The target is a helix-turn-helix domain-containing protein from Flavobacteriaceae, possibly just one domain of it. The site is mostly helical, with a few loop residues, and mixes hydrophobic side chains with charged and polar ones.

Target sequence: MQVICLESEALYQLVDKVVERIKEKKEVVQDKWLSPKEAMDILRITSKTTLQNLRDKDEIRFSQPTAKKVLYDRDSLYDYLERNAQNAS

Starting binder, a nanobody (VHH): QVQLQESGGGLVQAGGSLRLSCAASGISSSAPLDAWYRQTPGKQRERIAIIFSNGRTKYVDSVKGRFTISRDDAKNTMYLQMNSLIPEDTAVYYCNLAFIEEDGIRHFWGRGTQVTVSS

Backbone model:
């Protein structure tokens, strides 16, 4: 019977790096980029034309990995709202 | 037509509390950003608290820890709970709703409610 002891700082460091990469990926996807529906819910708009106008005017940050898929930077939506509240007459 | 009505202002001694309300009518949905402002004579209106559609809030340093903004979407009403009031909080308080339209942001203002804090 052979007992194998696996005590390696390198192994623990590798596992930690893998966990860190998984957390970074998960955090970015869940915390930052929103679907069009999620963006419209935060902005309280019902028209995709209004959302398109915001993109066209560069008022909010978005990513378009394909011609048919658009994702929105969540923090940019809050920044847009806050910026425009500052300019309230 | 959108109308905002502030209430809850008045005279209060230092250290006291007030709760301001802002009732909105004529809206079909809650705004993506609600705010409270205050203004003293000779100064510009200062935004002191905001609340986003997801419940996130921000405050200016002078009221942080003492004031709490909240809203009740079912009643279309926003609140400002003001605790540990000091004479420097004396001002006219205004509520503001901001809506996104196709051609920009549209703001609606209340008439304001006076808050006076005596020493």
């Amino acid at each position: 019977m052979q007992v194998i002891c696996l005590e390696s700082e390198a192994l623990y460091q590798l596992v930690d790096k893998v966990v860190e990469r998984i957390k970074e990926k998960k955090e970015v996807v869940q915390d930052k980029w929103l679907s069009p529906k999620e963006a419209m819910d935060i902005l309280r708009i019902t028209s995709k034309t209004t959302l398109q106008n915001l993109r066209d005017k560069d008022e909010i940050r978005f990513s378009q990995p394909t011609a048919k898929k658009v994702l929105y930077d969540r923090d940019s939506l809050y920044d847009y709202l806050e910026r425009n509240a500052q300019n309230a007459s | 037509q959108v109308q905002l009505q502030e209430s809850g202002g008045g005279l209060v001694q230092a250290g006291g509390s007030l709760r301001l309300s802002c009732a909105a009518s004529g809206i079909s949905s809650s705004a993506p950003l609600d705010a409270w402002y205050r203004q003293t004579p000779g100064k510009q209106r200062e935004r002191i608290a905001i609340i986003f559609s997801n419940g996130r809030t921000k405050y200016v340093d002078s009221v942080k820890g003492r004031f709490t903004i909240s809203r009740d979407d079912a009643k279309n009403t926003m609140y400002l709970q003001m605790n540990s009031l000091i004479p420097e909080d004396t001002a006219v308080y205004y509520c503001n709703l901001a809506f996104i339209e196709e051609d920009g942001i549209r703001h609606f203002w209340g008439r304001g409610t006076q808050v006076t804090v005596s020493s």

The site mainly spans target Asp41 to Ile45 and target Asp75 to Ala88. The nanobody meets it with its three binding loops, CDR1 to CDR3, and some framework residues. Numbering is sequential along each chain, and residues belong to the binder unless marked as the target's.

Every statement about binding, like every structure here, comes from computation rather than measurement. Each trial is made on the running best and compared with it.

## Trial 1

What do Ala31→Gly/Ile105→Met do to the starting design?

Result: Predicted binding is stronger, and both changes carry forward. In CDR3, Met105 keeps isoleucine's contacts with target Tyr80 and Asn84 and also reaches target Leu81, although Ile100 loses that leucine and Ile50 loses target Glu82. Position 31 only grazes target Arg44 either way. Methionine's flexible reach may help, but neither change is tested alone.

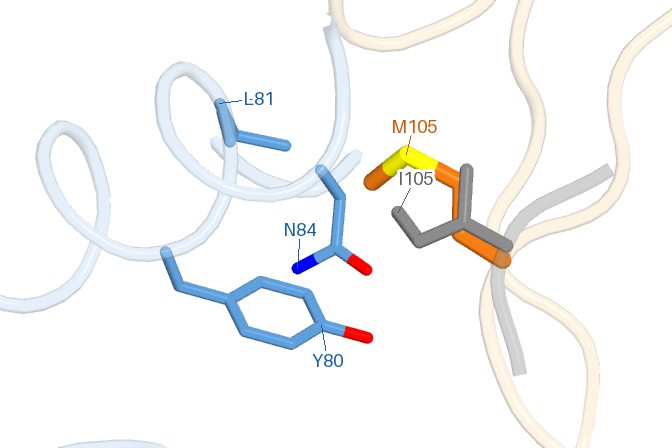
Ile105→Met beside target Tyr80, Leu81 and Asn84, with the old side chain gray, the new one orange and target residues blue. In every panel, a dashed line is a polar contact in that particular model; some don't hold up in repeat predictions, and the text doesn't count them.

## Trial 2

How does Phe52→Tyr/Asp103→Asn/Gly104→Glu fare?

Result: The calculation disfavors it and finds no reliable pose. Phe52 in CDR2 lies against target Tyr78, Leu81 and Glu82, while the two CDR3 residues hardly meet the target. An added hydroxyl may fit poorly at 52, but the cause remains uncertain.

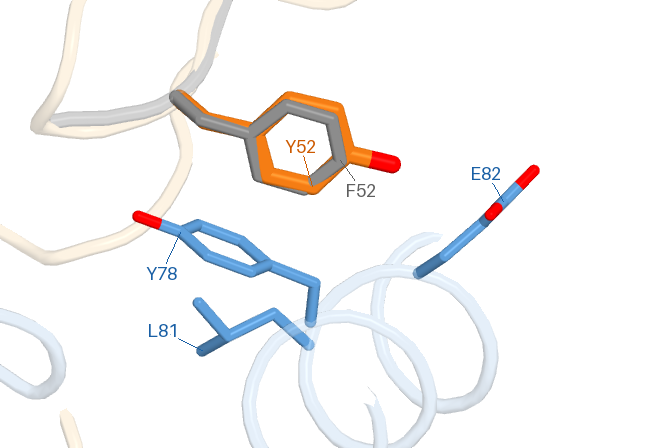
Phe52→Tyr, overlaid on the earlier pose, near target Tyr78, Leu81 and Glu82.

## Trial 3

What follows from Ser53→Arg/Asp103→Leu?

Result: The pair is expected to reduce affinity. Ser53 in CDR2 hydrogen-bonds to the backbone of target Ile42. Arginine gives up that bond and puts a positive charge beside target Arg44, a likely source of repulsion. Position 103 remains peripheral, just brushing target Lys57.

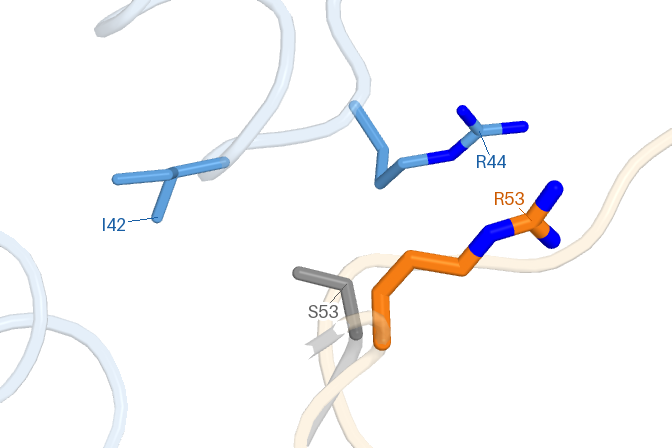
Ser53→Arg with target Ile42 and Arg44.

## Trial 4

What is the effect of Leu33→Ile/Lys58→Arg/His107→Asn?

Result: These changes are predicted to stabilize the complex, and all three join the running best. Ile33 in CDR1 adds target Glu82 to leucine's contacts with target Leu81 and Ala85. In CDR2, Arg58 forms salt bridges with target Asp79 and Glu82, where lysine reaches only the latter; arginine's broad charged group suits neighboring acids. Such gains may outweigh several lost hydrogen bonds, including the one from His107 to the backbone of target Asn84.

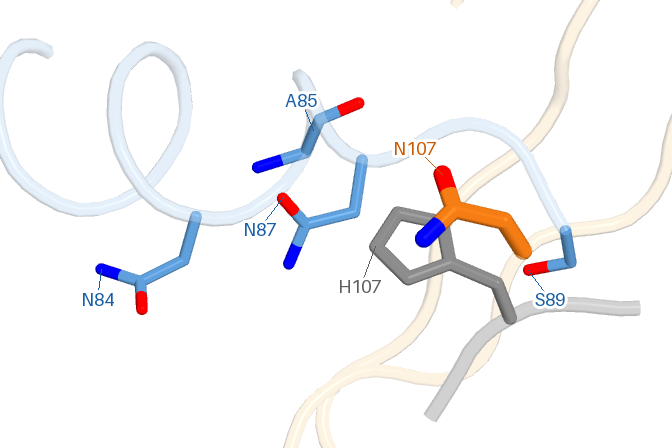
His107→Asn near target Asn84, Ala85, Asn87 and Ser89.

## Trial 5

How does the design respond to Pro32→Lys/Phe52→Gly/Ser53→Leu?

Result: Predicted binding is much weaker, and the variant cannot be placed with confidence. Pro32 in CDR1 normally rests on target Leu43, Arg44 and Leu81. Replacing it while also removing the Phe52 ring and Ser53 hydroxyl plausibly strips away several adjacent supports.

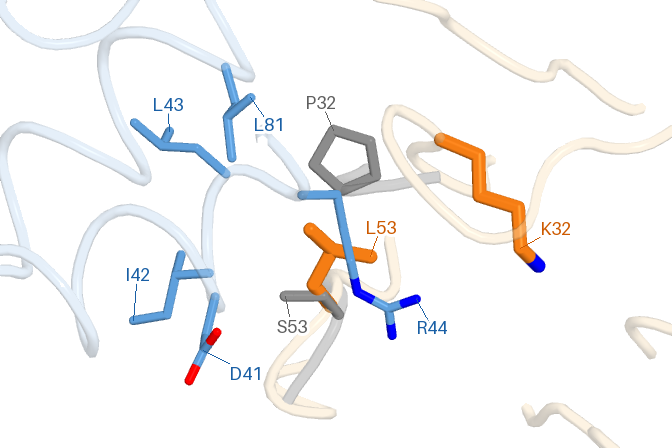
Ser53→Leu/Pro32→Lys, overlaid on the earlier pose, near target Ile42, Leu43, Arg44 and Leu81.

## Trial 6

What happens with Arg56→Tyr/Ile100→Val?

Result: The pair is disfavored by the calculation. Ile100 in CDR3 touches target Leu43, Ile45, Tyr80 and Leu81, whereas the shorter valine keeps only target Ile45. Tyr56 in CDR2 retains contact with target Tyr78 and removes a positive charge near target Arg74, so the underfilled hydrophobic patch seems the likelier cause.

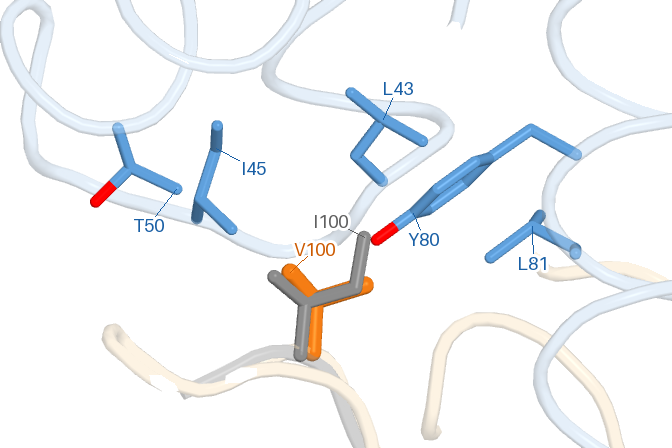
Ile100→Val among target Leu43, Ile45, Tyr80 and Leu81.

## Trial 7

Where does Gly31→Trp/Ile33→Met/Arg56→Tyr lead?

Result: Predicted binding is weaker. Despite its size, Trp31 only skims target Arg44, and Tyr56 lies on target Tyr78 as arginine does. Met33 lacks isoleucine's packing against target Glu82, and Phe52 and Arg58 lose theirs too. Looser packing around that glutamate may contribute.

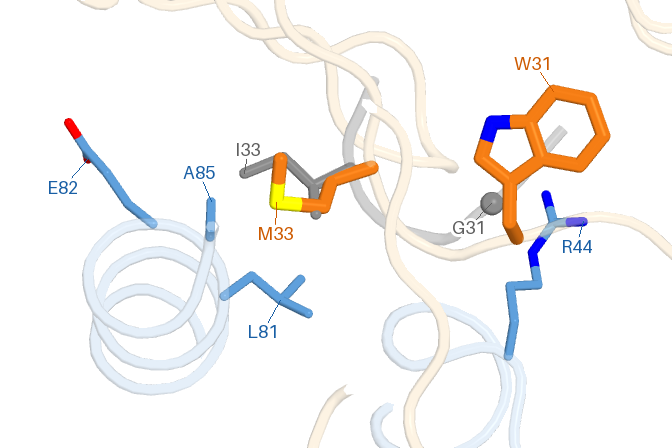
Ile33→Met/Gly31→Trp with target Arg44, Leu81, Glu82 and Ala85.

## Trial 8

What does Asn54→Asp/Arg56→Tyr do?

Result: This CDR2 pair is expected to enhance affinity and is carried forward. Asp54 keeps asparagine's hydrogen bond to target Tyr78 and now also presses against that residue. Tyr56 stays on the same ring, without arginine's like charge near target Arg74. A less positive loop may suit this surface. Since Tyr56 also appears in two disfavored variants, its own contribution is unclear.

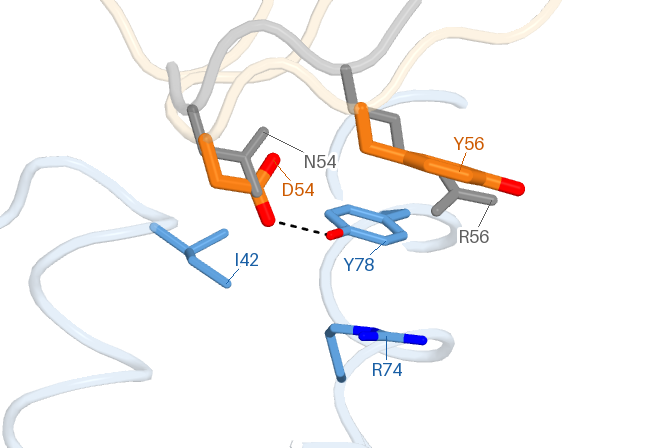
Asn54→Asp/Arg56→Tyr near target Ile42, Arg74 and Tyr78.

## Trial 9

How does Ile50→His/Ala98→Val compare with the running best?

Result: Predicted binding is about the same, so neither change is kept. His50 in CDR2 adds a hydrogen bond to target Glu82, and Val98 in CDR3 touches target Ala85 as alanine does. However, framework Arg47 loses its salt bridge to target Glu82, and Ile100 loses target Tyr80 and Leu81. Gains and losses may cancel.

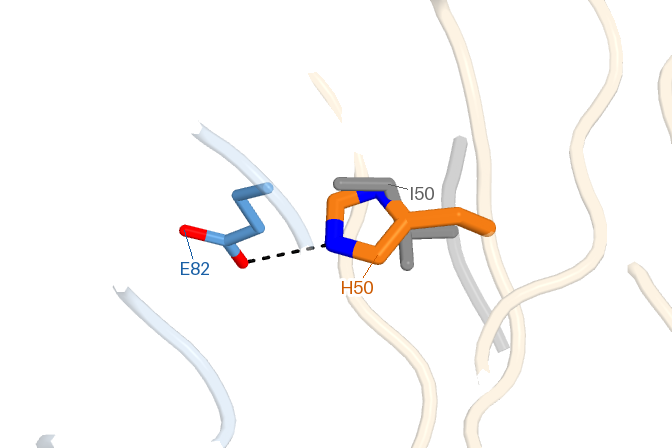
Ile50→His beside target Glu82.

## Trial 10

What comes of Ile33→Met/Tyr56→Phe/Met105→Ile?

Result: Expected affinity is essentially unchanged, and the running best stands. Met33 and Phe56 keep their predecessors' contacts, while Ile105 adds target Tyr80 and Ala98 loses target Ala85. These similar side chains seem to do similar work, and the Tyr56 hydroxyl looks dispensable here.

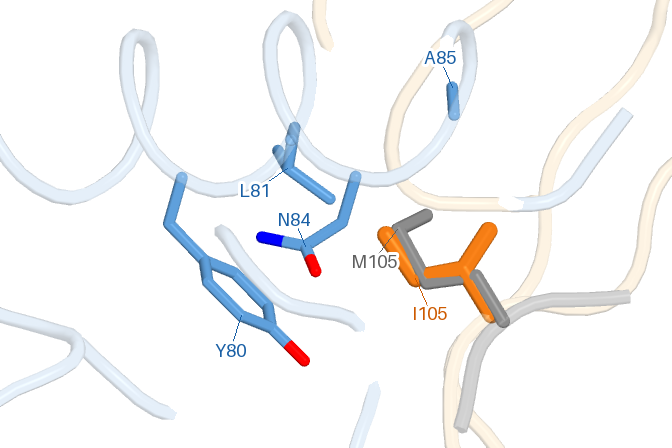
Met105→Ile with target Tyr80, Leu81, Asn84 and Ala85.

## Trial 11

What about Pro32→Phe/Arg58→Met?

Result: The calculation strongly disfavors the pair and yields no trustworthy pose. Methionine cannot make Arg58's salt bridges to target Asp79 and Glu82, and phenylalanine may be too large for proline's place against target Leu43, Arg44 and Leu81. Either could be responsible.

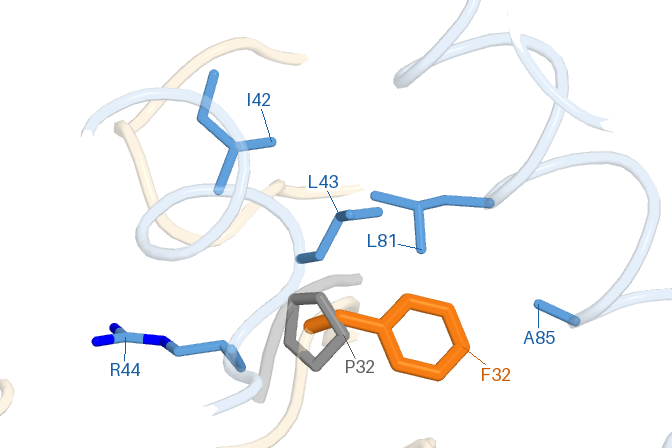
Pro32→Phe near target Leu43, Arg44 and Leu81.

## Trial 12

How does Pro32→Asn/Ile100→Val affect the complex?

Result: It is predicted to destabilize the complex greatly. Asn32 gains a hydrogen bond to the backbone of target Leu43 but loses proline's packing against target Leu43 and Leu81. Val100 scarcely reaches the patch that isoleucine covers. One polar bond apparently cannot replace so much hydrophobic contact.

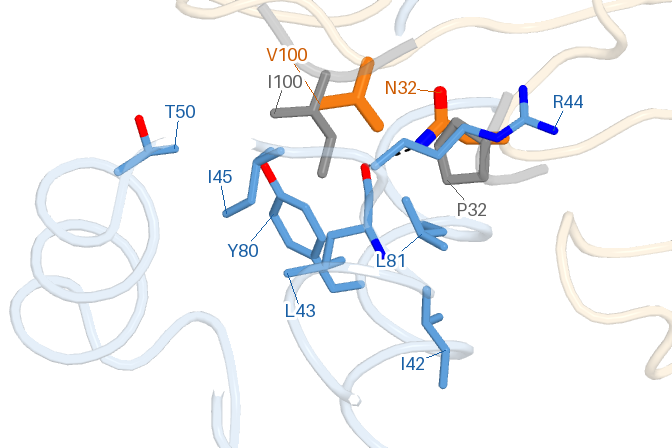
Pro32→Asn/Ile100→Val among target Leu43, Arg44, Ile45 and Leu81.

## Trial 13

What does the calculation make of Asp54→Ile/Ile100→Phe/Asn107→Val?

Result: Predicted binding is far weaker. Ile54 forfeits the hydrogen bond to target Tyr78, and Val107 trades a hydrogen bond to the backbone of target Ala85 for nonpolar contact. Phe100 reaches target Thr50 and Leu54 but leaves target Leu43 and Leu81. Added hydrophobicity seems a poor exchange for the original fit.

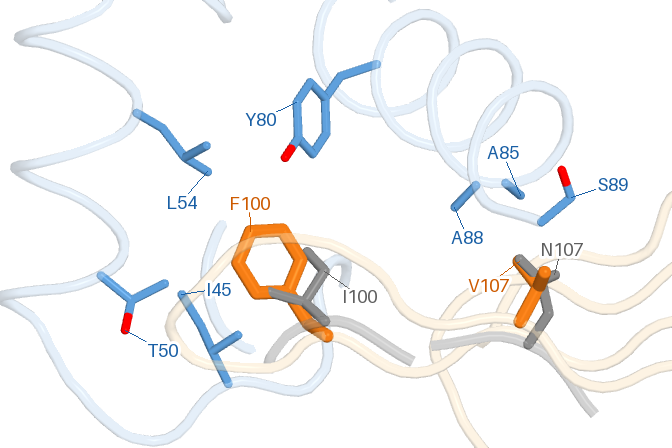
Ile100→Phe/Asn107→Val near target Ile45, Thr50, Leu54, Tyr80, Ala85 and Ala88.

## Trial 14

How does Ile33→Val/Ser53→Asn/Arg58→Asn turn out?

Result: The set is expected to reduce affinity sharply. Val33 keeps target Leu81 but loses target Glu82 and Ala85, and neutral Asn58 gives up both salt bridges. Asn53 still bonds to the backbone of target Ile42 and adds that of target Asp41, so the two shortened side chains are the likelier causes.

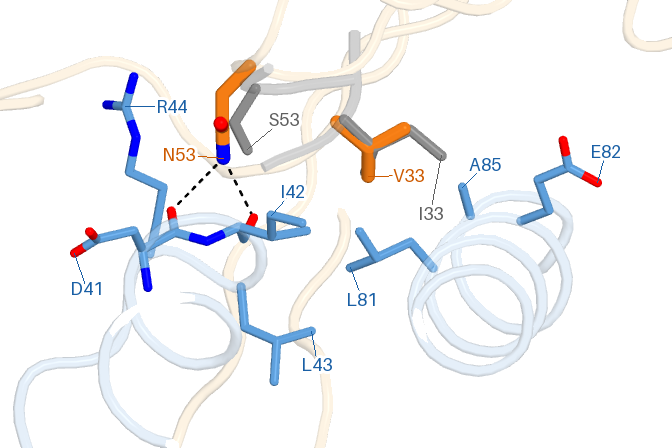
Ser53→Asn/Ile33→Val with target Asp41, Ile42, Leu81, Glu82 and Ala85.

## Trial 15

What is the outcome of Pro32→Asp/Ile33→Met/Ile100→Pro?

Result: The variant is heavily disfavored by the calculation, and its pose is uncertain. Pro32 and Ile100 both cover target Leu43 and Leu81. Aspartate would bring a charge to that nonpolar surface, and proline could distort CDR3. Met33, tolerated in trial 10, is less suspect.

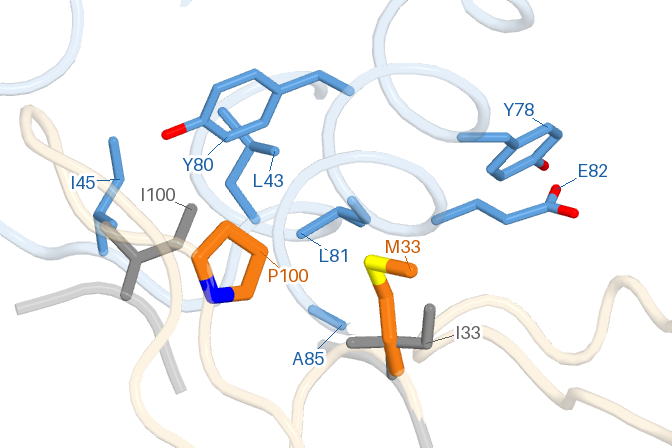
Ile100→Pro/Ile33→Met, overlaid on the earlier pose, near target Leu43, Ile45, Leu81 and Ala85.

## Trial 16

What happens after Ile33→Phe/Ser53→Gln?

Result: Predicted binding becomes much weaker. Phe33 loses contact with target Glu82, and Gln53 stays against target Arg44 without serine's hydrogen bond to target Ile42. Ala98 and Met105 also come away from target Ala85, suggesting that the larger side chains hinder a close fit.

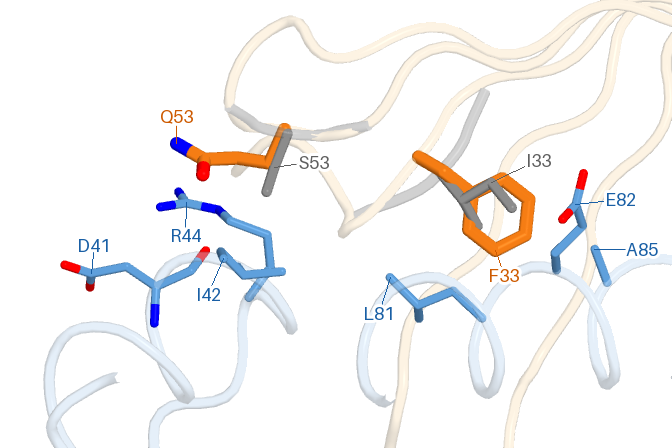
Ile33→Phe/Ser53→Gln with target Ile42, Arg44, Leu81, Glu82 and Ala85.

## Trial 17

What effect does Ser30→Asp/Ala98→Phe have?

Result: A large destabilization of the complex is predicted. Asp30 in CDR1, like serine, hardly reaches target Arg44 and forms no salt bridge. Phe98 adds target Asn84 to its contact with target Ala85, but Ile33, Ile100 and Met105 each lose some packing. The ring may wedge the surfaces apart.

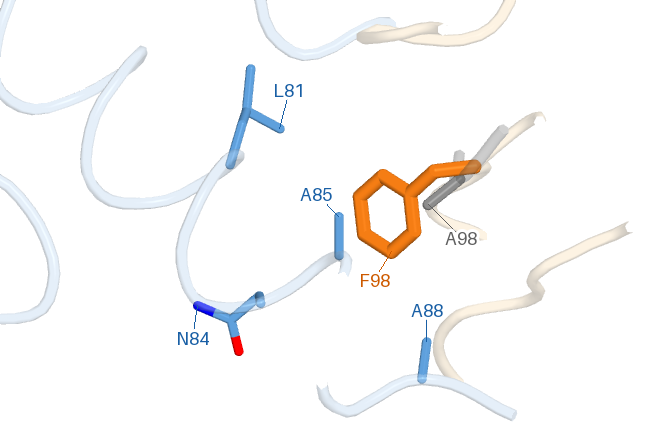
Ala98→Phe beside target Leu81, Asn84, Ala85 and Ala88.

## Trial 18

How does the design fare with Ile33→Phe/Ile100→Tyr?

Result: The changes are expected to reduce affinity. Tyr100 hydrogen-bonds to the backbone of target Leu43 and leans on target Arg44, abandoning isoleucine's hydrophobic contacts. Phe33 again loses target Glu82, and Pro32 loses target Leu43. New packing by CDR2 apparently does not compensate.

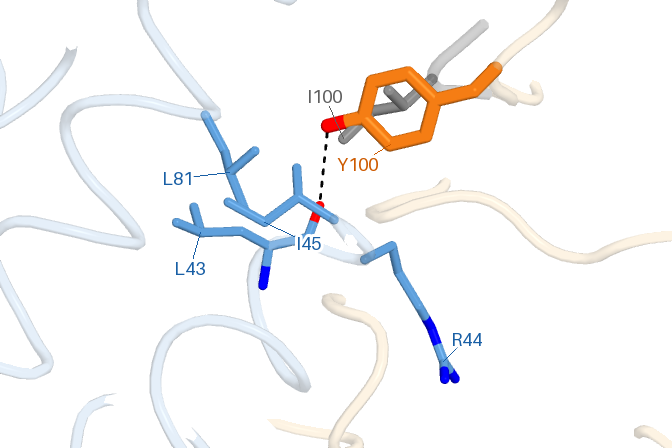
Ile100→Tyr, with the old binder overlaid on the new pose, near target Leu43, Arg44, Ile45 and Leu81.

## Which design is best overall?

The design from trial 8 is the best, carrying Ala31→Gly/Leu33→Ile/Asn54→Asp/Arg56→Tyr/Lys58→Arg/Ile105→Met/His107→Asn. Its predicted binding is far stronger than the starting design's, and its interface is modelled with moderate confidence.

Final sequence: QVQLQESGGGLVQAGGSLRLSCAASGISSSGPIDAWYRQTPGKQRERIAIIFSDGYTRYVDSVKGRFTISRDDAKNTMYLQMNSLIPEDTAVYYCNLAFIEEDGMRNFWGRGTQVTVSS

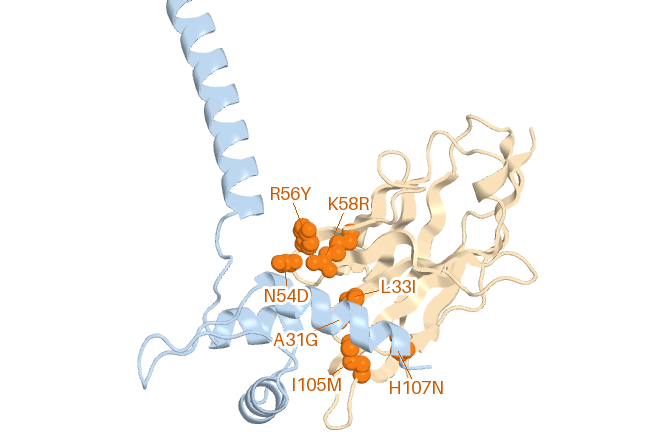
The whole final complex, with the target pale blue, the binder pale orange and side chains that differ from the start as orange spheres.

## What does this target want from a binder?

Because changes always come in groups, preferences at single positions are inferences. The predictions favor compact hydrophobic side chains at the center: Pro32 and Ile100 over target Leu43 and Leu81, and Ile33 against target Leu81, Glu82 and Ala85. Every variant replacing Pro32 or Ile100 is disfavored. Methionine can be tolerated at 33, and methionine or isoleucine at 105.

Around this center, the predictions favor Phe52, Asp54 and an aromatic residue at 56 against target Tyr78. They also favor Arg58 bridging target Asp79 and Glu82, with Arg47 sharing the glutamate. Small, polar Ser53 and Asn107 supply hydrogen bonds to the backbone of target Ile42 and Ala85, respectively.

The calculations argue against shrinking Ile100, placing aromatic rings at 32, 33, 98 or 100, removing the charge at 58, and enlarging Ser53, including with a positive side chain beside target Arg44. An added hydrogen bond is not expected to help when it costs the central hydrophobic packing.